Mutating an antibody Fv against Gin

The target is the bacterial inhibitor of sigma-G, Gin: MKNEDKLNVCISCNRDETIVPLVAITFAQQPTWICTQCLPTLIHEPQRLVEKFRSMDIDNTVDRQID

The starting heavy (VH) and light (VL) chains, each numbered sequentially: VH: QVQLQESGPGLVKPSETLSLTCTVSGGSSSISSYNWGWIRQPPGKGLEWIGSISRKGYTYYNPSLKSRVTISVDTSKNQFSLKMNSMTAADTAVYYCAREGRVRSEYYPGLVSNLFDYWGQGTLVTVSS VL: QSALTQPPSVSGAPGQRVAISCTGSSANTGGVILVHWYQQLPRTAPKLLIYGDGDRPSGVPDRFSGSQSGTSASLVITGLQPEDEADYFCQSDAAGTVARVFGTGTKVTVL

The two are predicted to dock like this:
Amino acid sequence: MKNEDKLNVCISCNRDETIVPLVAITFAQQPTWICTQCLPTLIHEPQRLVEKFRSMDIDNTVDRQID
Amino acid sequence: QVQLQESGPGLVKPSETLSLTCTVSGGSSSISSYNWGWIRQPPGKGLEWIGSISRKGYTYYNPSLKSRVTISVDTSKNQFSLKMNSMTAADTAVYYCAREGRVRSEYYPGLVSNLFDYWGQGTLVTVSS
Amino acid sequence: QSALTQPPSVSGAPGQRVAISCTGSSANTGGVILVHWYQQLPRTAPKLLIYGDGDRPSGVPDRFSGSQSGTSASLVITGLQPEDEADYFCQSDAAGTVARVFGTGTKVTVL
Repeated sequence: MKNEDKLNVCISCNRDETIVPLVAITFAQQPTWICTQCLPTLIHEPQRLVEKFRSMDIDNTVDRQID
Repeated sequence: QVQLQESGPGLVKPSETLSLTCTVSGGSSSISSYNWGWIRQPPGKGLEWIGSISRKGYTYYNPSLKSRVTISVDTSKNQFSLKMNSMTAADTAVYYCAREGRVRSEYYPGLVSNLFDYWGQGTLVTVSS
Repeated sequence: QSALTQPPSVSGAPGQRVAISCTGSSANTGGVILVHWYQQLPRTAPKLLIYGDGDRPSGVPDRFSGSQSGTSASLVITGLQPEDEADYFCQSDAAGTVARVFGTGTKVTVL
């Protein structure tokens, strides 16, 4: 089943796929997207993307308990 | 309910180091199961994020403060701490500790954002000779 | 670096509708942000008011609502009441970094 109302975003700049083309990559066994304008960051400063990815890590039992 | 309480000195001399501790109590939360943050507010001004520590031990700091800030956790006391070196008058503020949550966008599933769902009452730190 | 701009103040009479905008400086790059809102009553800590795609924590009245469109967001208070007089802050993660960024703040005055 597809969620056709949902849009992917660049992990680096957050532009969505209606604005910029996205390249699929795998990071920490998870599919991720990066736009062509942010590919130089992946190539030259990959540690910045690693830090960003860590800041987005969700544990469903912990981070969804806002009530 | 989770409760957070800041403790530490209310007065710090210029060039000295601020040390604050946040004690987490109440609820079923272990400090090692959540993410935590420090935010400050100069009197009459807005909020400024200082830094955060994740449950996995990764630290994230405001780039403008990064060179002089350290955040750490003491799981045995259910506490996390802020250390800020080289204090100046510009650092006078109310300092808050907070629990940091993460939420995924329903419309942009790759977009995850950090927020602060429980706050301490705040502690005023004045930097004065 | 990234900033979230809010009007310094808004006001309304009891029962009226007020809206507070939150606009990111990264809007010129088109990056999507997810905006959260906090209410700060006088001499108290901020309290999470609206988060995510417009979700309300338990205990927040439904007269508070949030919406966002790409790089900007809005908090709407309908049926304005005297206890709504407070400072309101938006907050998001800055695109391209790990920085958590608060808006400049808006004072709501009830006339």

All structures and binding effects here are computed predictions, and none is measured.

1. Q: What is the call on light V32→M + light T97→H: keep, cut or indifferent? A: Cut; predicted binding is worse than for the parent, meaning the best design so far. Light 32, in CDR-L1, hydrogen-bonds to target N14 through its backbone, so methionine adds nothing there. Light H97, in CDR-L3, gains a backbone hydrogen bond to target K52, but heavy R102 loses its hold on target S55 and I58, which may outweigh that gain.

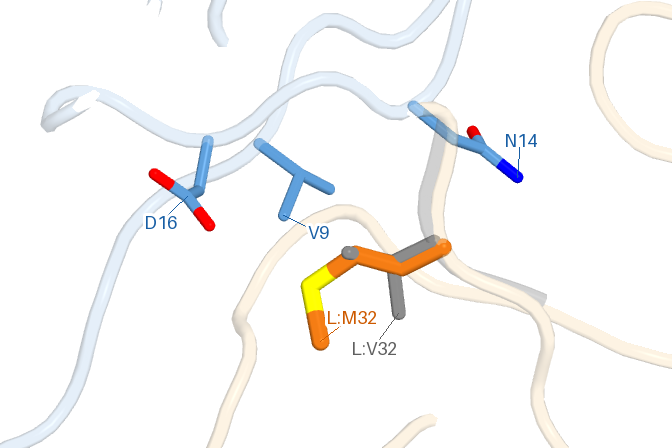
Light V32→M near target V9, N14 and D16, with the old side chain gray, the new one orange and the target blue. Dashes in these pictures mark polar contacts in a single prediction; some don't hold up in repeat predictions, and the text doesn't count them.

2. Q: Is heavy Y58→M + heavy L111→V expected to increase affinity? A: No; a decrease is expected. In CDR-H2, heavy Y58 lies against target R54, whereas methionine meets target I58. Heavy V111, in CDR-H3, settles against target V9, but the antibody shifts and the salt bridge from heavy K56 to target D57 breaks. An aromatic face may suit the flat end of an arginine better than methionine does.

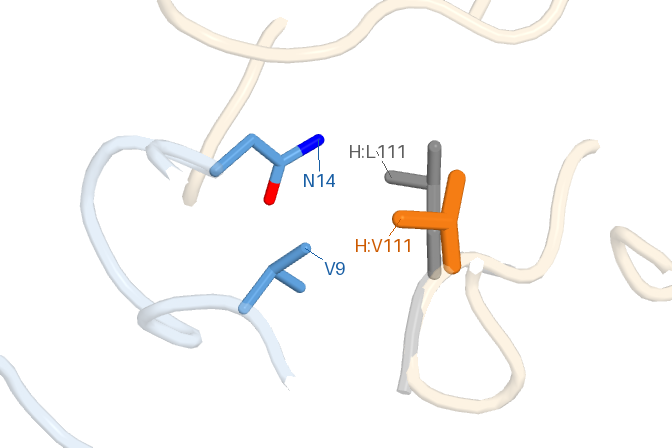
Heavy L111→V beside target V9 and N14.

3. Q: Would heavy P109→R + heavy V112→I be a gain or a loss for binding? A: A predicted gain, and this variant becomes the parent. Both sit in CDR-H3. Heavy P109 only rests against target K6. Arginine also reaches target N8 and W33, hydrogen-bonds to the backbone of N3 and K6, and pairs its own backbone with L7 and V9. Unlike proline, it has a backbone NH to donate, which probably helps. Heavy I112 keeps valine's hydrophobic partners, target M56 and I58. The binding position also shifts, so the credit cannot be divided.

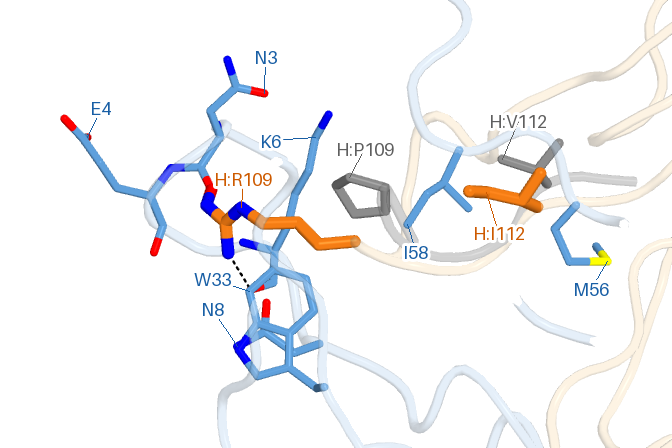
Heavy P109→R + heavy V112→I among target N3, K6, N8, W33, M56 and I58.

4. Q: Good or bad for binding: heavy Y60→F + light V32→P? A: Good, by prediction, and both mutations join the parent. Heavy F60, in CDR-H2, covers target E51, R54 and S55 just as tyrosine does, suggesting that the ring matters more than the hydroxyl. Light P32 gives up backbone pairing with target N14, though its backbone still hydrogen-bonds to that residue, and it gains a nonpolar contact with target V9. Proline may also steady the loop.

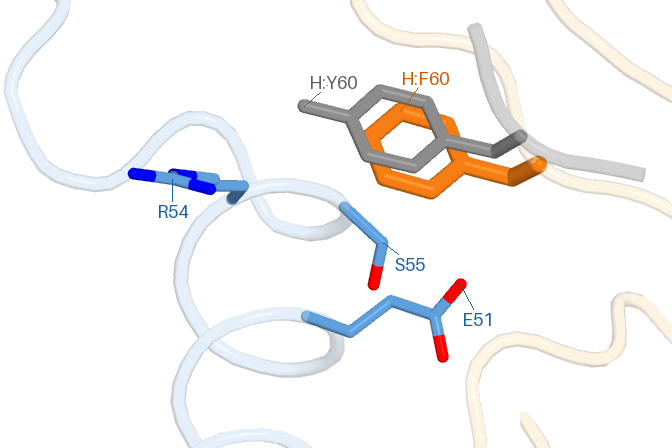
Heavy Y60→F against target E51, R54 and S55.

5. Q: Would heavy Y34→L + heavy G110→D bind any differently from the parent? A: Yes, more weakly in the model. Heavy 34, in CDR-H1, has no lasting contact either way. Heavy G110 grazes target V9, I11 and W33, while aspartate brings a charge up against target I58. Next door, heavy R109 loses target V9 and W33, so a side chain here may disturb the loop's fit.

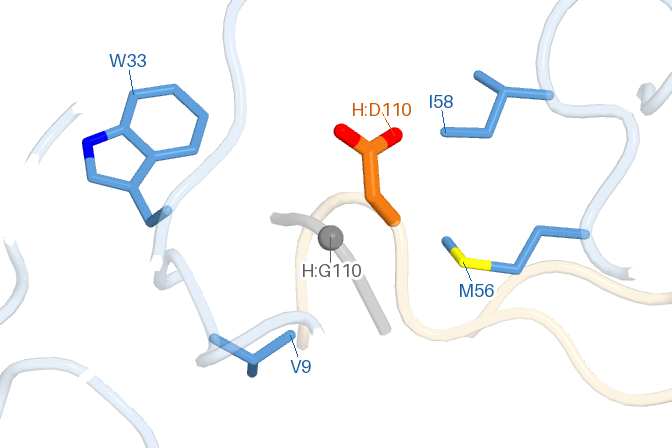
Heavy G110→D near target V9, W33, M56 and I58.

6. Q: Keep, cut or indifferent for heavy F60→L + heavy V103→Y? A: Cut; predicted binding worsens sharply. Heavy L60 retains target E51 but lets go of R54 and S55, apparently unable to cover the helix as a flat ring does. Heavy Y103, in CDR-H3, finds target R64 where valine only skims I66, but the salt bridge from heavy K56 to target D59 is lost.

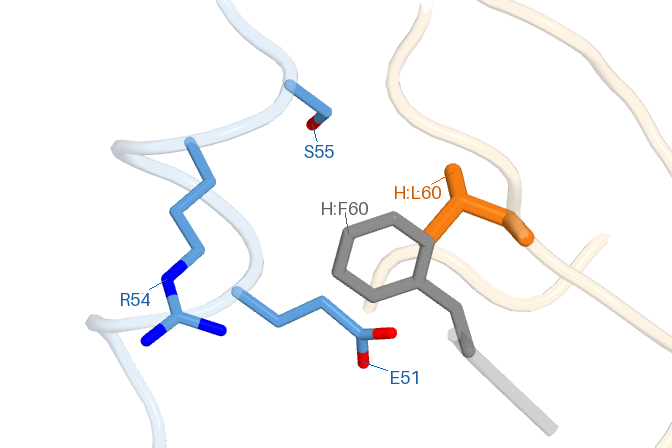
Heavy F60→L beside target E51, R54 and S55.

7. Q: Should heavy F60→Q + light P32→G raise affinity? A: No; a large decrease is expected. Polar, flexible heavy Q60 hardly reaches target E51 and leaves R54 and S55. Light G32 loses proline's contact with target V9 and the hydrogen bond to N14. The antibody moves, and heavy K66 loses its salt bridge to target E51. Removing a ring at either site could be responsible.

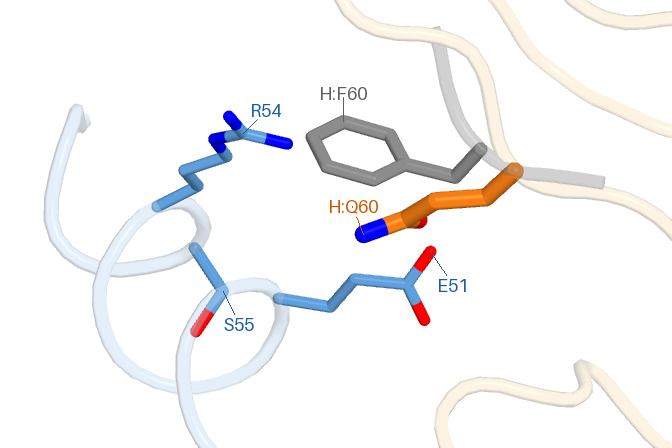
Heavy F60→Q beside target E51, R54 and S55.

8. Q: Is heavy S33→T + heavy G110→F a gain or a loss? A: A predicted loss. Heavy 33, in CDR-H1, stays clear of the target. Heavy F110 nestles against target P31, W33 and I58, a good chemical match, yet heavy R109 loses hydrogen bonds to target K6 and V9. Since aspartate also accompanies a loosened R109, glycine's small size or backbone freedom is probably what this position needs.

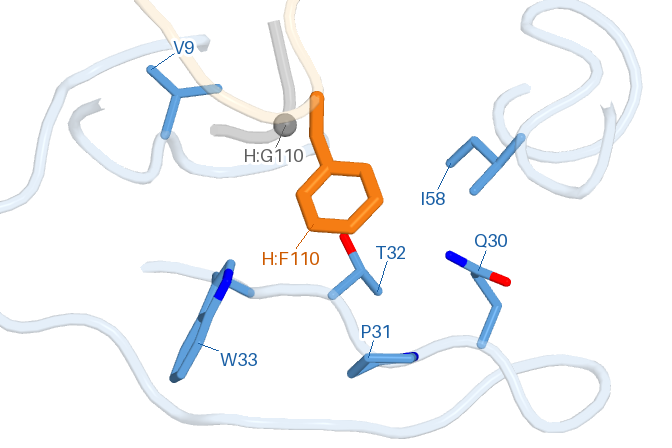
Heavy G110→F among target V9, P31, W33 and I58.

9. Q: Is light T29→W + light G30→R good or bad for binding? A: Neither, as modelled, so the parent stays. In CDR-L1, light T29 hydrogen-bonds to target C13 and R15, and tryptophan keeps neither contact. Light R30 lies along target R15, adding contact that glycine lacks but bringing like charges together. These contacts do not readily explain the flat result.

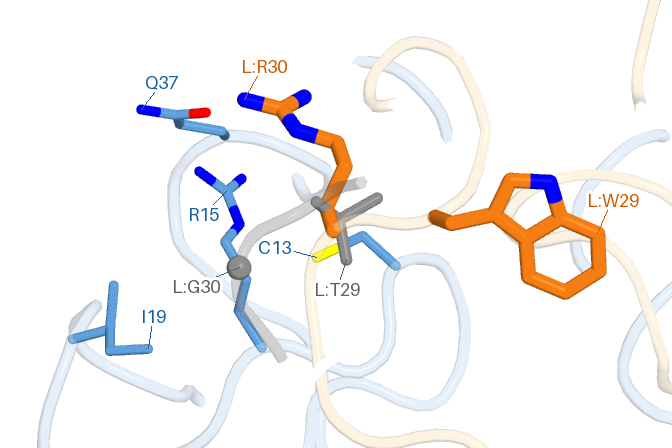
Light T29→W + light G30→R near target C13, R15 and I19.

10. Q: Would heavy R102→Q + heavy N114→G change how tightly the antibody binds? A: Yes, it is predicted to bind more weakly. In CDR-H3, heavy R102 forms a salt bridge with target D63 and hydrogen-bonds to the backbone of D57 and N60. Neutral glutamine turns to target I58 and R64 instead. Heavy G114 has no side chain to replace asparagine's bond to the target S55 backbone, and the antibody shifts. Either missing anchor could explain the decline.

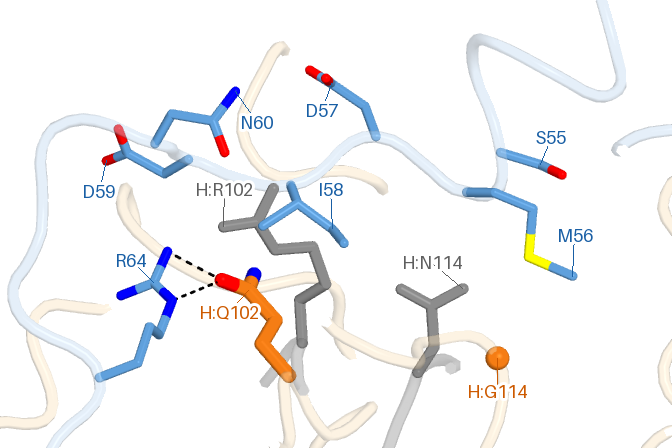
Heavy R102→Q + heavy N114→G near target S55, D57, I58, N60 and R64.

11. Q: What is the call on heavy R104→A + heavy Y107→N? A: Indifferent; predicted binding is flat and the parent stays. Both are in CDR-H3. Heavy R104 hydrogen-bonds to the target I58 backbone, while alanine touches target D63 and pairs with its backbone, perhaps an even trade. Heavy 107 only brushes target K6 and L7 with either side chain, so its ring seems dispensable.

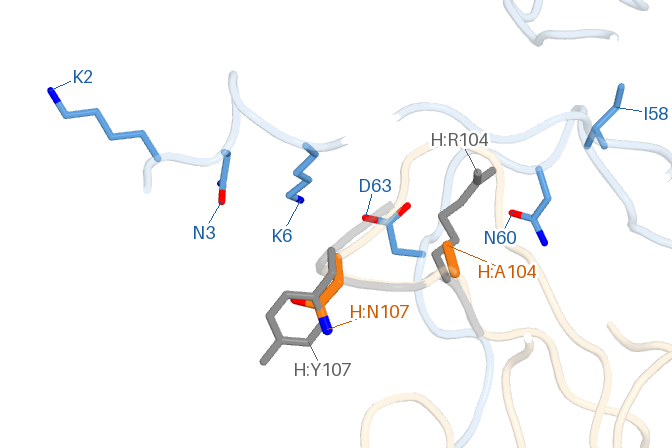
Heavy R104→A + heavy Y107→N near target K6, I58 and D63.

12. Q: Is an increase in affinity expected from heavy R109→P + heavy I112→V? A: No; a large decrease is expected. Back at the starting residues, heavy P109 touches only target K6, giving up N8, W33 and the backbone pairing with L7 and V9. Heavy V112 keeps target M56 and meets T61, but loses I11 and I58. Both the hydrogen bonding and the hydrophobic fit appear to suffer.

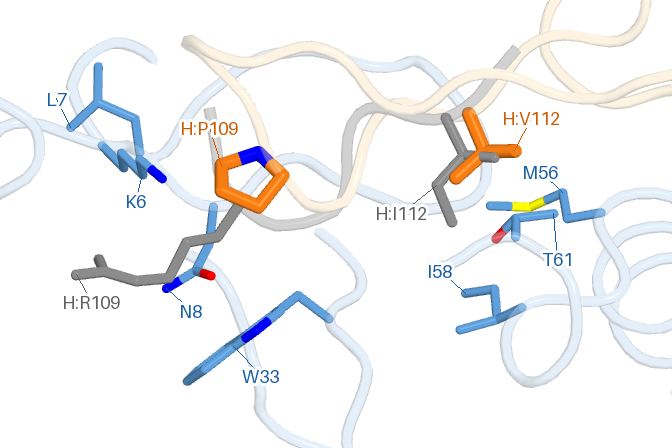
Heavy R109→P + heavy I112→V among target K6, L7, N8, W33, M56 and I58.

13. Q: Gain or loss: heavy Y34→K + heavy R102→L? A: A loss, by prediction. Heavy K34 comes only faintly into contact with target Q65. Heavy L102 cannot make arginine's salt bridge to target D63 or its hydrogen bonds to D57 and N60, and it sits loosely. Together with the glutamine variant, this suggests that the acidic loop prefers a long, positive side chain.

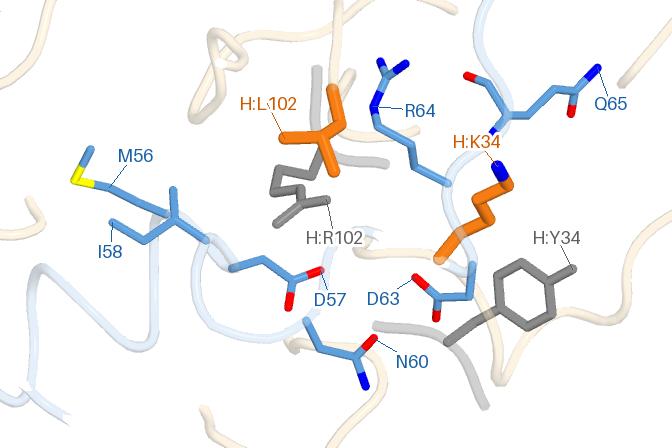
Heavy R102→L + heavy Y34→K near target D57, N60, D63 and Q65.

14. Q: Good or bad: heavy F60→Y + heavy R109→P? A: Bad, with a large predicted drop. Heavy Y60 keeps the ring contacts and adds hydrogen bonds to the backbone of target R54 and S55. Heavy P109 again holds only target K6, and salt bridges to target D57 and D59 disappear. Proline is the likelier cause, since this drop occurs even with heavy I112 present, though tyrosine may contribute.

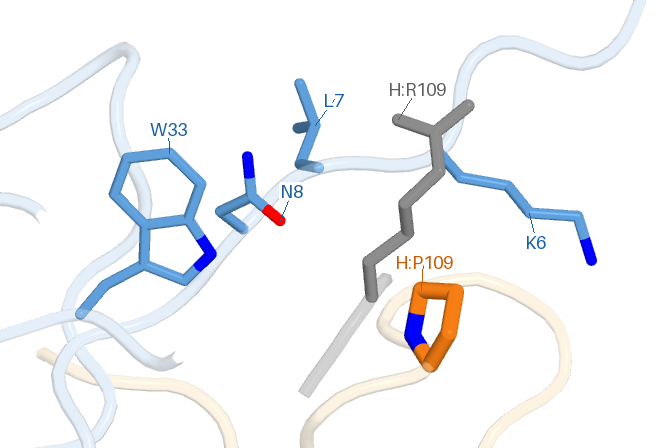
Heavy R109→P beside target K6, L7, N8 and W33.

15. Q: Would heavy Y118→W + light G31→S bind differently from the parent? A: Yes, more weakly, the model predicts. At the end of CDR-H3, heavy Y118 rests on target D67 and hydrogen-bonds to its backbone; bulkier tryptophan does neither. Light S31, in CDR-L1, improves on glycine's faint contacts, bonding to the target C13 backbone and touching N14 and R15. However, neighboring light P32 loses target V9 and N14, so either mutation may be costly.

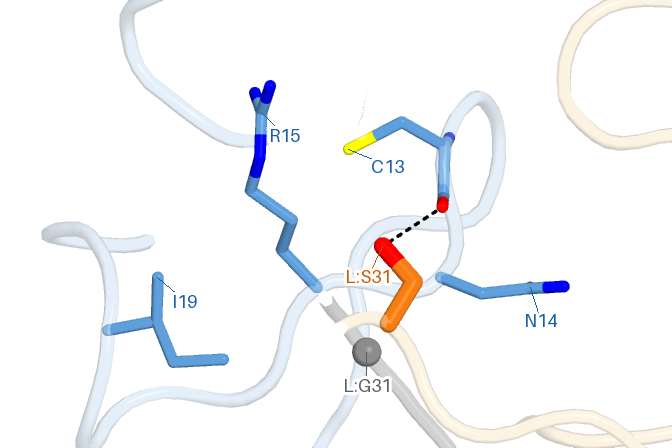
Light G31→S near target C13, N14, R15 and I19.

16. Q: Keep, cut or indifferent for heavy V103→P + heavy Y118→N? A: Cut; predicted binding is far worse. Heavy N118, like tryptophan, fails to hold target D67. Heavy V103 has only a marginal contact with target I66 to lose, but proline restricts the backbone and may bend CDR-H3. Consistent with that, heavy R102, R104 and E106 lose contacts with target N60, I58 and K6, respectively.

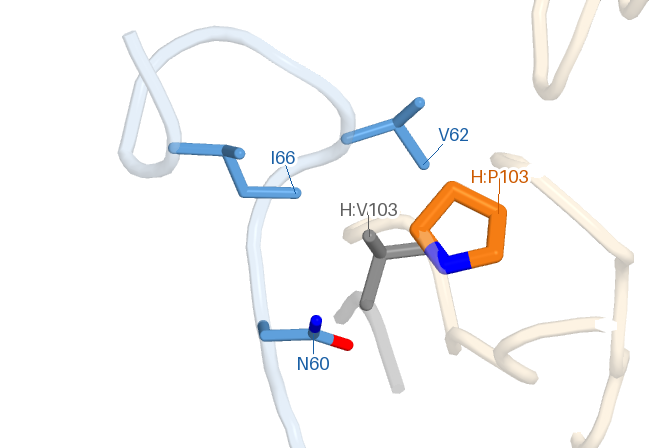
Heavy V103→P near target N60, V62 and I66.

17. Q: Is heavy R109→P + light G31→H expected to increase affinity? A: No; a decrease is expected. Light H31 leans on target R15, which glycine hardly reaches, and heavy R99 gains a salt bridge to target D67. Heavy P109, however, once more forfeits target L7, N8, V9 and W33. Proline is the shared mutation in several weaker variants, making it the probable cause here.

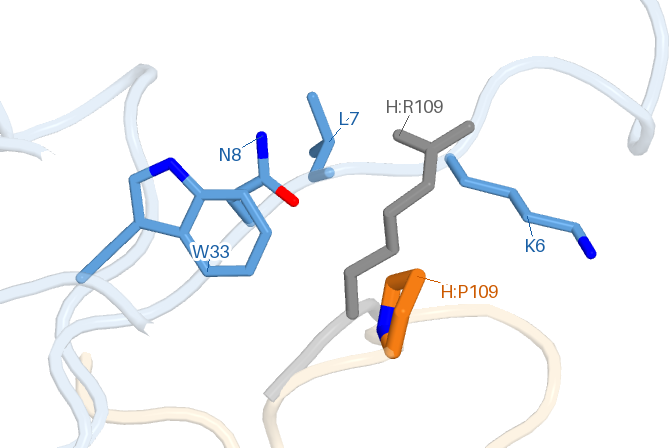
Heavy R109→P beside target K6, L7, N8 and W33.

The best design overall is variant 4, carrying heavy Y60→F + heavy P109→R + heavy V112→I + light V32→P. It is predicted to bind far better than the start, with moderate confidence in the modelled interface.

Its sequence is: VH: QVQLQESGPGLVKPSETLSLTCTVSGGSSSISSYNWGWIRQPPGKGLEWIGSISRKGYTFYNPSLKSRVTISVDTSKNQFSLKMNSMTAADTAVYYCAREGRVRSEYYRGLISNLFDYWGQGTLVTVSS VL: QSALTQPPSVSGAPGQRVAISCTGSSANTGGPILVHWYQQLPRTAPKLLIYGDGDRPSGVPDRFSGSQSGTSASLVITGLQPEDEADYFCQSDAAGTVARVFGTGTKVTVL

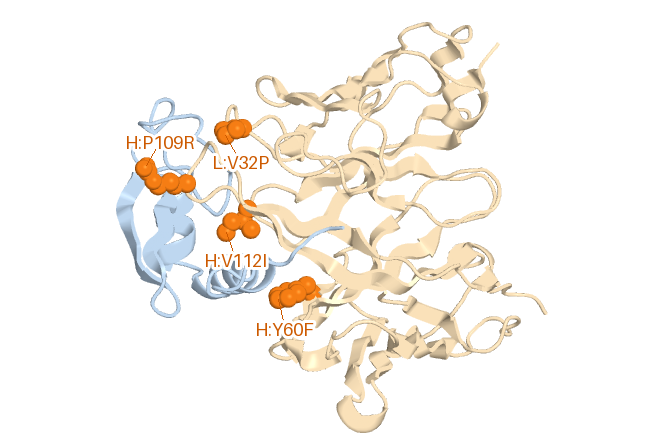
The whole final complex, with the target pale blue, the antibody pale orange and side chains that differ from the start as orange spheres.

What does Gin want from a binder? Mutations come in pairs here, so each preference is an inference. The predictions most consistently favor arginine at heavy 109, pairing its backbone with target L7 and V9 and reaching W33, with glycine beside it at heavy 110. They favor an aromatic ring at heavy 60 over target E51, R54 and S55, and hydrophobic residues at heavy 112 and light 32: isoleucine against target I11, M56 and I58, and proline against V9. Target D57, D59 and D63 are matched by the positive charges of heavy R55, K56 and R102. Tyrosines at heavy 58 and 118, and asparagine at heavy 114, also seem worth keeping.

The predictions disfavor proline at heavy 103 or 109, charged or bulky residues at heavy 110, leucine or glutamine at heavy 60, and neutral replacements for heavy R102. Heavy 104 and 107 and light 29 and 30 appear more tolerant. Above all, they favor preserving the existing hydrogen bonds and salt bridges over adding a contact that displaces them.